Shaping a minibinder against a Rhodobacterales glyoxalase domain protein

The surface this binder covers is a stretch of beta sheet bearing phenylalanine, methionine, leucine and histidine side chains, bordered by an acidic loop and a short helical segment that also carries negative charge. It belongs to a glyoxalase/fosfomycin resistance/dioxygenase domain-containing protein from Rhodobacterales.

Target sequence: MSFEPYIHFQGNCEEAMRFYADLFGTEPPFLMRYGDMPEASEGMSEAGKARVMHALIKLGDGALMASDWPEGRDRPQSSVSISHVSDSRAAAQAIFERLLDRAEEMMMPFGETFWADGFGMLRDRFGTAWMINGPTKM

Starting binder, 90 residues: SYDRRETRAQREAKIRAAVEAFRRQYADRGYDRVEVEQYFSVQLEDGKTRAIAVLLRLSNARGRVAEVAVELRDVGGEVSFVKIRVVFER

This is the structural model for those sequences.
Amino acid sequence: MSFEPYIHFQGNCEEAMRFYADLFGTEPPFLMRYGDMPEASEGMSEAGKARVMHALIKLGDGALMASDWPEGRDRPQSSVSISHVSDSRAAAQAIFERLLDRAEEMMMPFGETFWADGFGMLRDRFGTAWMINGPTKM
Amino acid sequence: SYDRRETRAQREAKIRAAVEAFRRQYADRGYDRVEVEQYFSVQLEDGKTRAIAVLLRLSNARGRVAEVAVELRDVGGEVSFVKIRVVFER
């Protein structure tokens, strides 16, 4: 058993998850839409049917899962951050810089810390909060 | 939204049904190994329908790898096959 992050988006889950798959070099995401079950999506607009009911990418030994809220029930993302540890400072910096493009907020600029060879915190353009780490210092 | 009422036995039966449906349709695709990567299940807003996806990772000795989702629908305990969706193939 493990803890797995699950992100709720407000209509842009597919765009976000495809971006994350490319950013982290994973296989493409699995996506299931509300409209994949026509009987249960009766009454939804075409935009509502196109929203993502469940998505997943595999990242290392874990998974990042996500969905869109059903149309009309959006809630903002919470104050939780997803922590990623890269194999090198350079890899971590590159990931951070790509997340920073049009980011909603830079909480901590990427730099050296006592616990990690490179560390930064931000909320990306999709509203997801990240902590990006290079290798742990010992 | 989450629905946590599905029993372990119900989940295992759906996984078996998904694997069987996959094997019937993909028997000659050249994959030697089939692994269940994830089981996704959610009760839809009608209160009666569950949407199910069983993600299968496929491989062979030649290094081919794929992932497919076998999509099922459960309406009041009656499980039916919807489709097989290819996530990737390389």

The binder meets this surface mainly through four strands. Its A53, L55, A69 and V87 gather around target F30, while its Q38 and F40 rest on target L56 and H54. Binder R73, R85 and R90 form salt bridges with target E39, D36 and E27, respectively.

All structures and binding outcomes here are computer predictions, not measurements. Each round mutates the working design, meaning the best so far, and is judged against it.

Round 1. With Y to R at position 2 and E to D at position 20, predicted binding appears diminished. Neither original residue, one in a loop and one in the binder's helix, touches the target steadily, and the variant cannot be placed reliably. The contacts do not explain the loss. The starting sequence remains the working design.

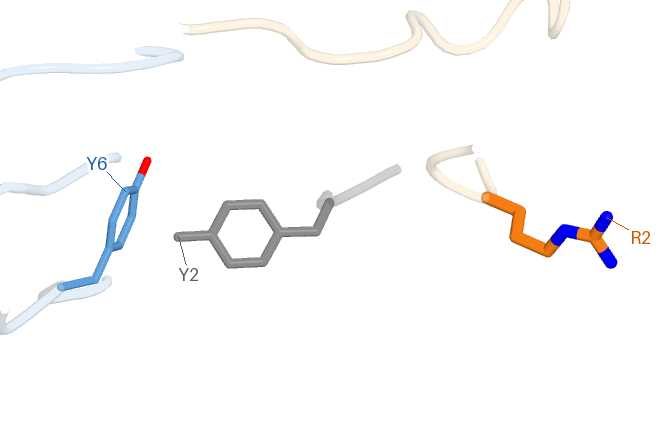
Y to R at position 2 with target Y6, the variant overlaid on the earlier pose; close-ups show the old side chain gray, the new one orange and target residues blue. The close-ups each come from a single predicted structure, whose polar contacts are dashed; the description keeps to bonds found in a majority of the models.

Round 2. The variant with Q to H at position 38 is predicted to associate more readily than the working design. On the first strand, both side chains lie against target L56, and the flat, rigid histidine ring may fit there better than a flexible glutamine. The gain comes even though binder R85 now sits near the similarly charged target R33. H38 is carried forward.

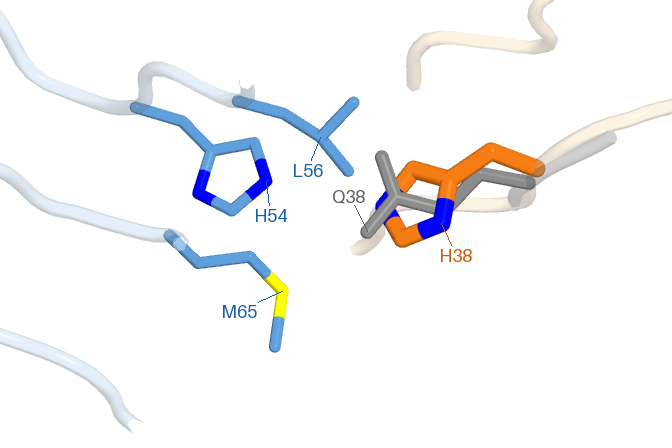
Q to H at position 38, with target H54, L56 and M65.

Round 3. With L to F at position 55, E to V at position 71 and R to H at position 73, modelled association deteriorates sharply. Beforehand, binder L55 touches target F30, binder E71 touches target M32, and binder R73 pairs with target E39. Afterward, no dependable complex emerges. Crowding and a lost charge pair are both plausible causes, but cannot be separated. None of the mutations is kept.

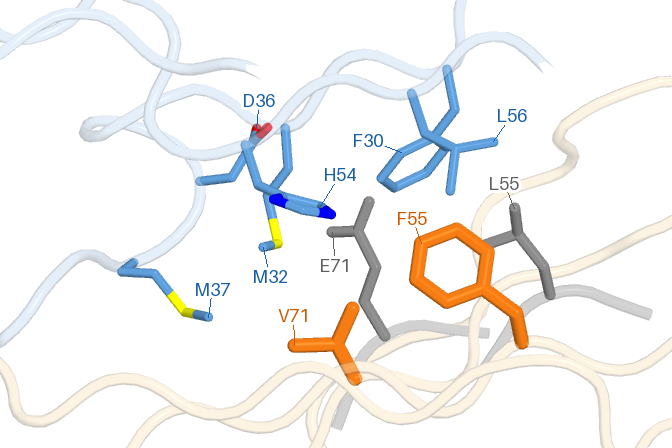
L to F at position 55 and E to V at position 71, with target F30, M32, D36 and their neighbours.

Round 4. For A to R at position 53, E to N at position 71 and V to I at position 82, the prediction is a large loss of affinity. The original residues contact target F30, M32 and M37, respectively, and the variant's placement is uncertain. A long, charged arginine may fit poorly where alanine meets an aromatic ring, though the other mutations could contribute. The set is dropped.

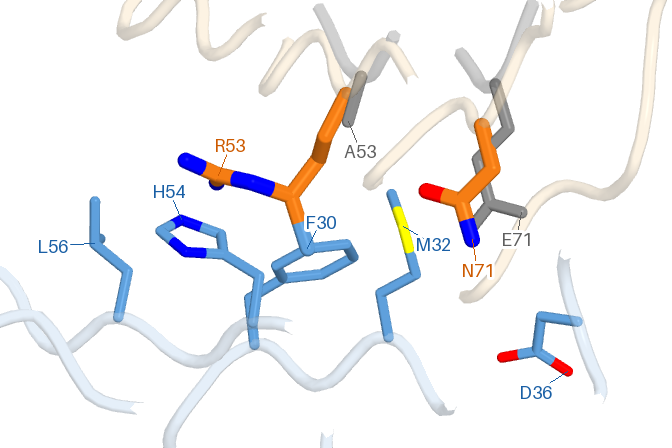
A to R at position 53 and E to N at position 71, with target F30, M32, D36, H54 and L56.

Round 5. What R to A at position 24 and A to L at position 53 produce is weaker predicted binding. Helical binder R24 has no stable contact, whereas binder A53 sits against target F30. The variant has no trustworthy binding geometry and is set aside. Together with round 4, this suggests limited room at position 53, although neither round isolates it.

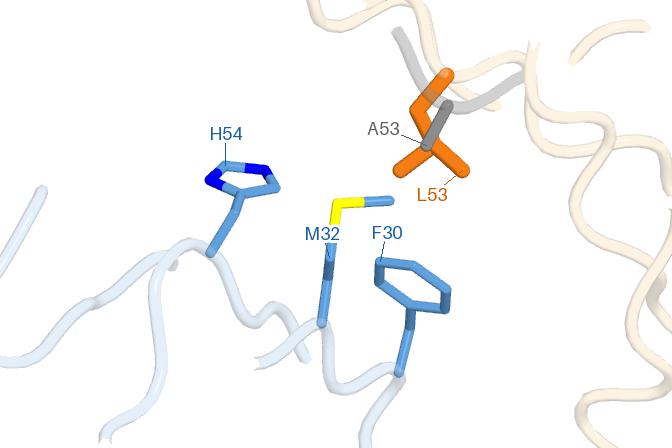
A to L at position 53, with target F30, M32 and H54.

Round 6. In the presence of F to M at position 40, E to A at position 45 and T to S at position 49, computed binding appears reduced. Position 40 keeps target H54 but loses target M32. In the binder's loop, alanine cannot maintain the salt bridge to target R73, and serine only grazes target E39, where threonine packs. Each mutation thins a contact, so any may contribute, and none is retained.

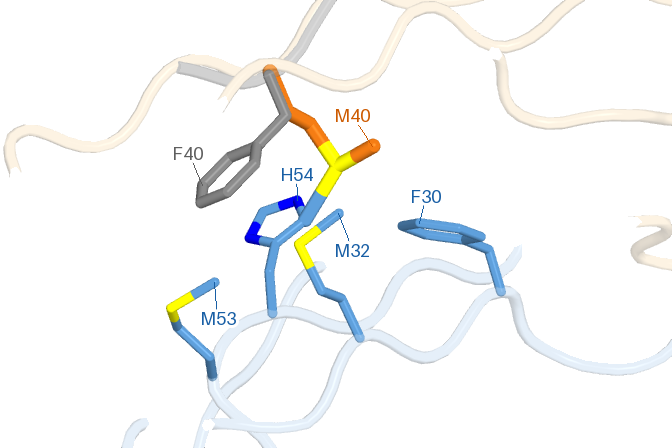
F to M at position 40, with target F30, M32, M53 and H54.

Round 7. The variant with V to H at position 75 and F to N at position 88 is expected to associate less readily. Binder V75 brushes target E39, and binder F88 covers target E27 and P28; neither replacement holds a contact. Binder A53 also parts from target F30. Aromatic rings stack well on proline, so losing F88 is a reasonable suspect. The working design stands.

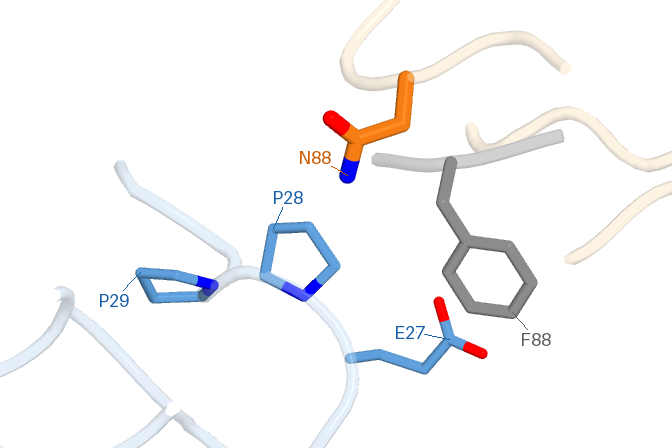
F to N at position 88, with target E27, P28 and P29.

Round 8. With L to P at position 44, E to K at position 71 and R to K at position 85, predicted association worsens greatly. In the working design, L44 rests on target E39 and A40, and E71 on target M32. Binder R85 pairs with target D36 and hydrogen bonds to the backbone of target L31. The variant finds no reliable placement and is discarded. Proline may distort the loop, and lysine may not reproduce arginine's hydrogen bonds.

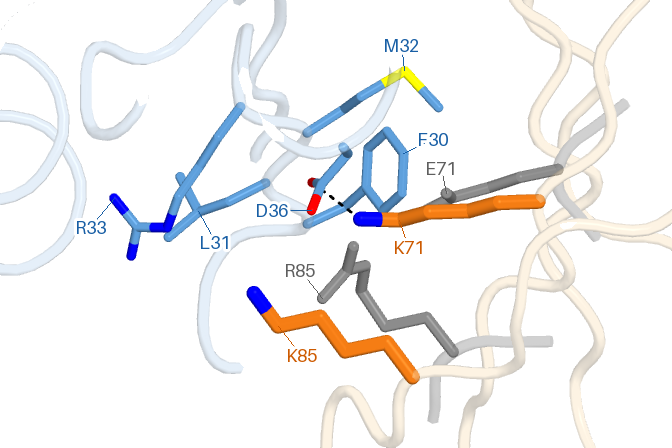
E to K at position 71 and R to K at position 85, with target F30, L31, M32, R33 and D36.

Round 9. Changing E to N at position 67 and V to R at position 75 produces tighter predicted binding. On the third strand, N67 lightly touches target E27, where E67 has no lasting contact, and R75 skims target E39 as valine does. Elsewhere, binder R57 gains a salt bridge to target E27. Removing a nearby negative charge may free R57 for this pairing, but neither mutation is tested alone. Both are carried forward.

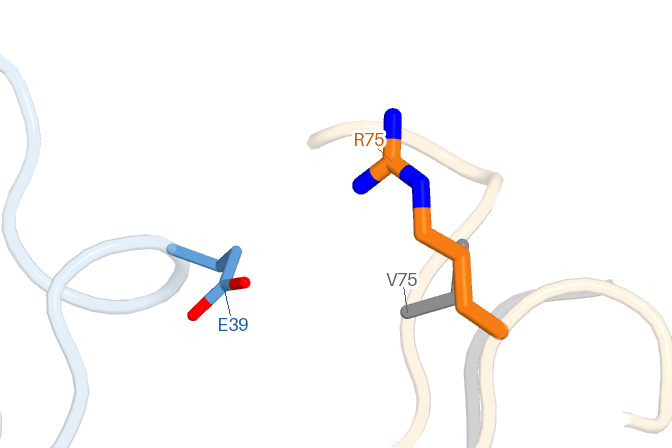
V to R at position 75, with target E39.

Round 10. For E to I at position 37, G to D at position 76 and R to E at position 85, the computed outcome is a steep fall in affinity. Originally, binder E37 lies against target K58, binder G76 has no regular partner, and binder R85 bridges to target D36. The variant cannot be positioned with confidence and is rejected. Charge reversal opposite target D36 is one likely contributor.

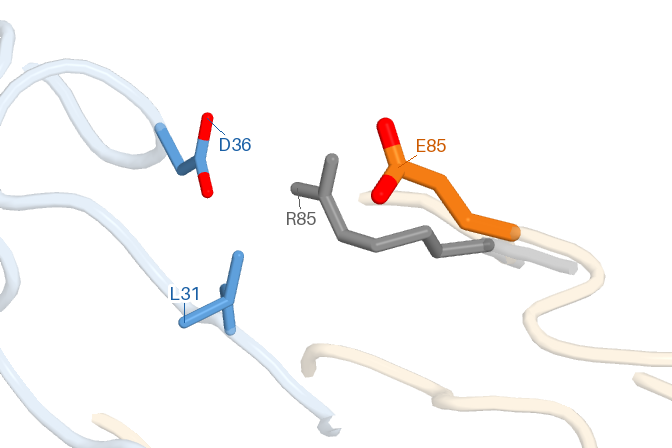
R to E at position 85, with target L31 and D36, the variant overlaid on the earlier pose.

Round 11. In the presence of E to Q at position 37, R to N at position 85 and R to K at position 90, modelled binding appears greatly diminished. Binder Q37 scarcely reaches target K58, N85 gives up the bridge to target D36, and K90 loses the one to target E27. Packing on target F30 and E39 also thins. A new hydrogen bond from binder N67 to target E27 apparently cannot compensate, and the mutations are dropped.

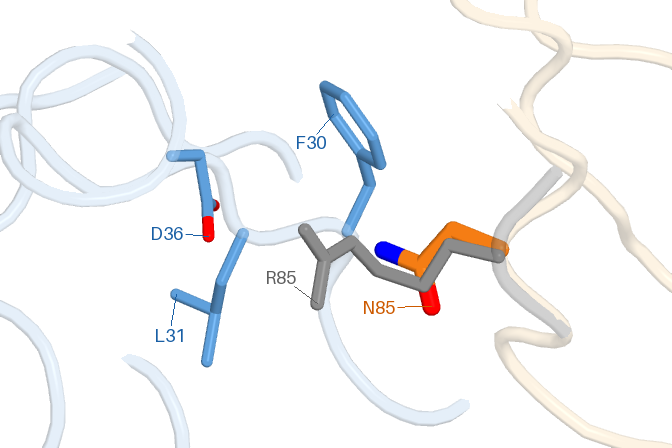
R to N at position 85, with target F30, L31 and D36.

Round 12. The variant with R to N at position 57 is predicted to associate far less readily. Short, neutral asparagine loses the second strand's salt bridge to target E27, and binder T49 comes away from target E39. This single mutation isolates the value of R57, which probably supplies both the charge and the reach for that pairing. Arginine stays.

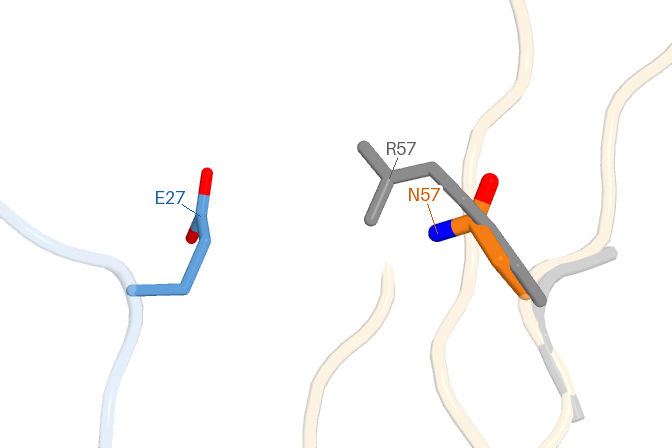
R to N at position 57, with target E27.

Round 13. With L to F at position 72, R to G at position 73 and F to Y at position 88, computed association seems to deteriorate. Position 72 still grazes target M37, and tyrosine preserves the packing on target E27 and P28. Glycine forfeits the salt bridge to target E39, and binder R57 loses its bridge too. These missing charge pairs may outweigh small gains at target M37 and L31. Nothing is carried forward.

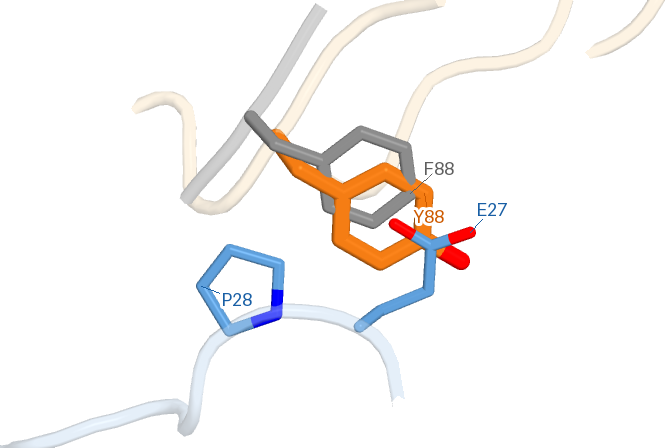
F to Y at position 88, with target E27 and P28.

Round 14. For H to L at position 38 and E to D at position 45, the prediction is a large drop in affinity. In the current working design, H38 packs against target L56 and hydrogen bonds to target H54, while E45 pairs with target R73. Leucine cannot make that hydrogen bond, and aspartate may be too short for the pairing. Without a credible complex, both ideas remain inferences. Neither mutation is kept.

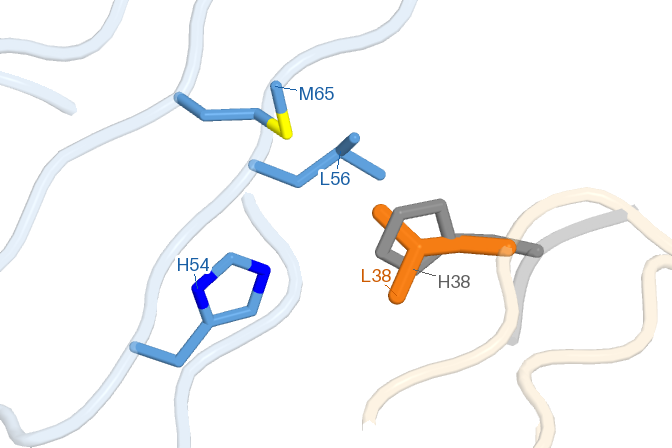
H to L at position 38, with target H54, L56 and M65.

Round 15. What R to E at position 85 produces on its own is much weaker predicted binding. The salt bridge to target D36 becomes a meeting of two negative charges, and some packing on target F30 and E39 disappears. This reversal could therefore account for round 10 by itself. Pairing with target D36 seems to matter more than arginine's closeness to target R33, and R85 remains.

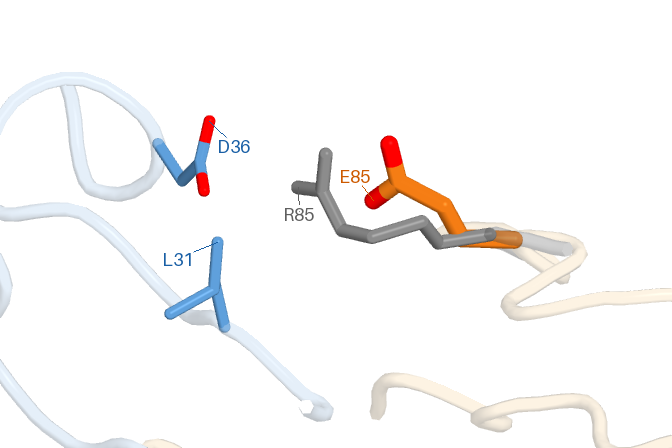
R to E at position 85, with target L31 and D36.

Round 16. In the presence of R to E at position 16, F to S at position 22 and E to F at position 71, predicted binding appears greatly enhanced. The two helix positions make no steady target contact before or after. Binder E71 touches target M32 but holds a negative charge near target D36; phenylalanine removes that charge and spreads across target F30, M32 and D36. Binder A53 and V82 gain contacts with target M32 and M37, and binder R85 hydrogen bonds to the target L31 backbone. F71 is the likeliest cause, though it is not isolated. All three mutations are kept.

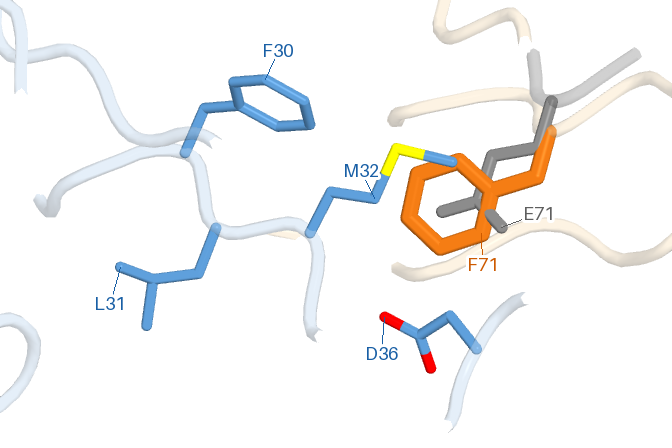
E to F at position 71, with target F30, L31, M32 and D36.

The round 16 design is the best overall, with predicted binding far better than that of the start. It carries E16, S22, H38, N67, F71 and R75.

Final sequence: SYDRRETRAQREAKIEAAVEASRRQYADRGYDRVEVEHYFSVQLEDGKTRAIAVLLRLSNARGRVANVAVFLRDRGGEVSFVKIRVVFER

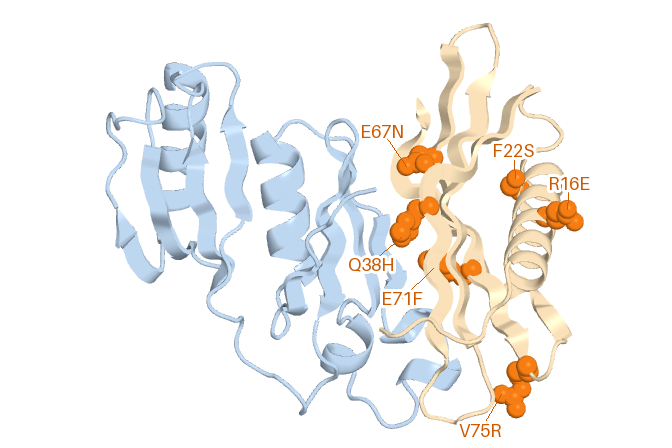
The whole final complex, with the target pale blue, the binder pale orange and side chains that differ from the start as orange spheres.

Against this target, the predictions favor a nonpolar centre over target F30 and M32, with small residues at binder positions 53 and 69, aliphatic ones at 55 and 87, and aromatic rings at 40 and 71. Merely removing the acid at 71 is not shown to help, since valine, asparagine and lysine appear there only in combinations that fare badly. Beside this centre, the models favor histidine at 38 for target H54 and L56, and an aromatic ring at 88 for target P28.

Around the rim, they favor long side chains of complementary charge: binder R57 for target E27, binder R85 for target D36, binder R73 for target E39, and binder E45 for target R73. Single mutations support H38, R57 and R85, while the rest depends on contacts and combined mutations. The predictions argue against bulk at position 53, against shortening or neutralizing the rim's charged residues, and especially against an acid facing target D36.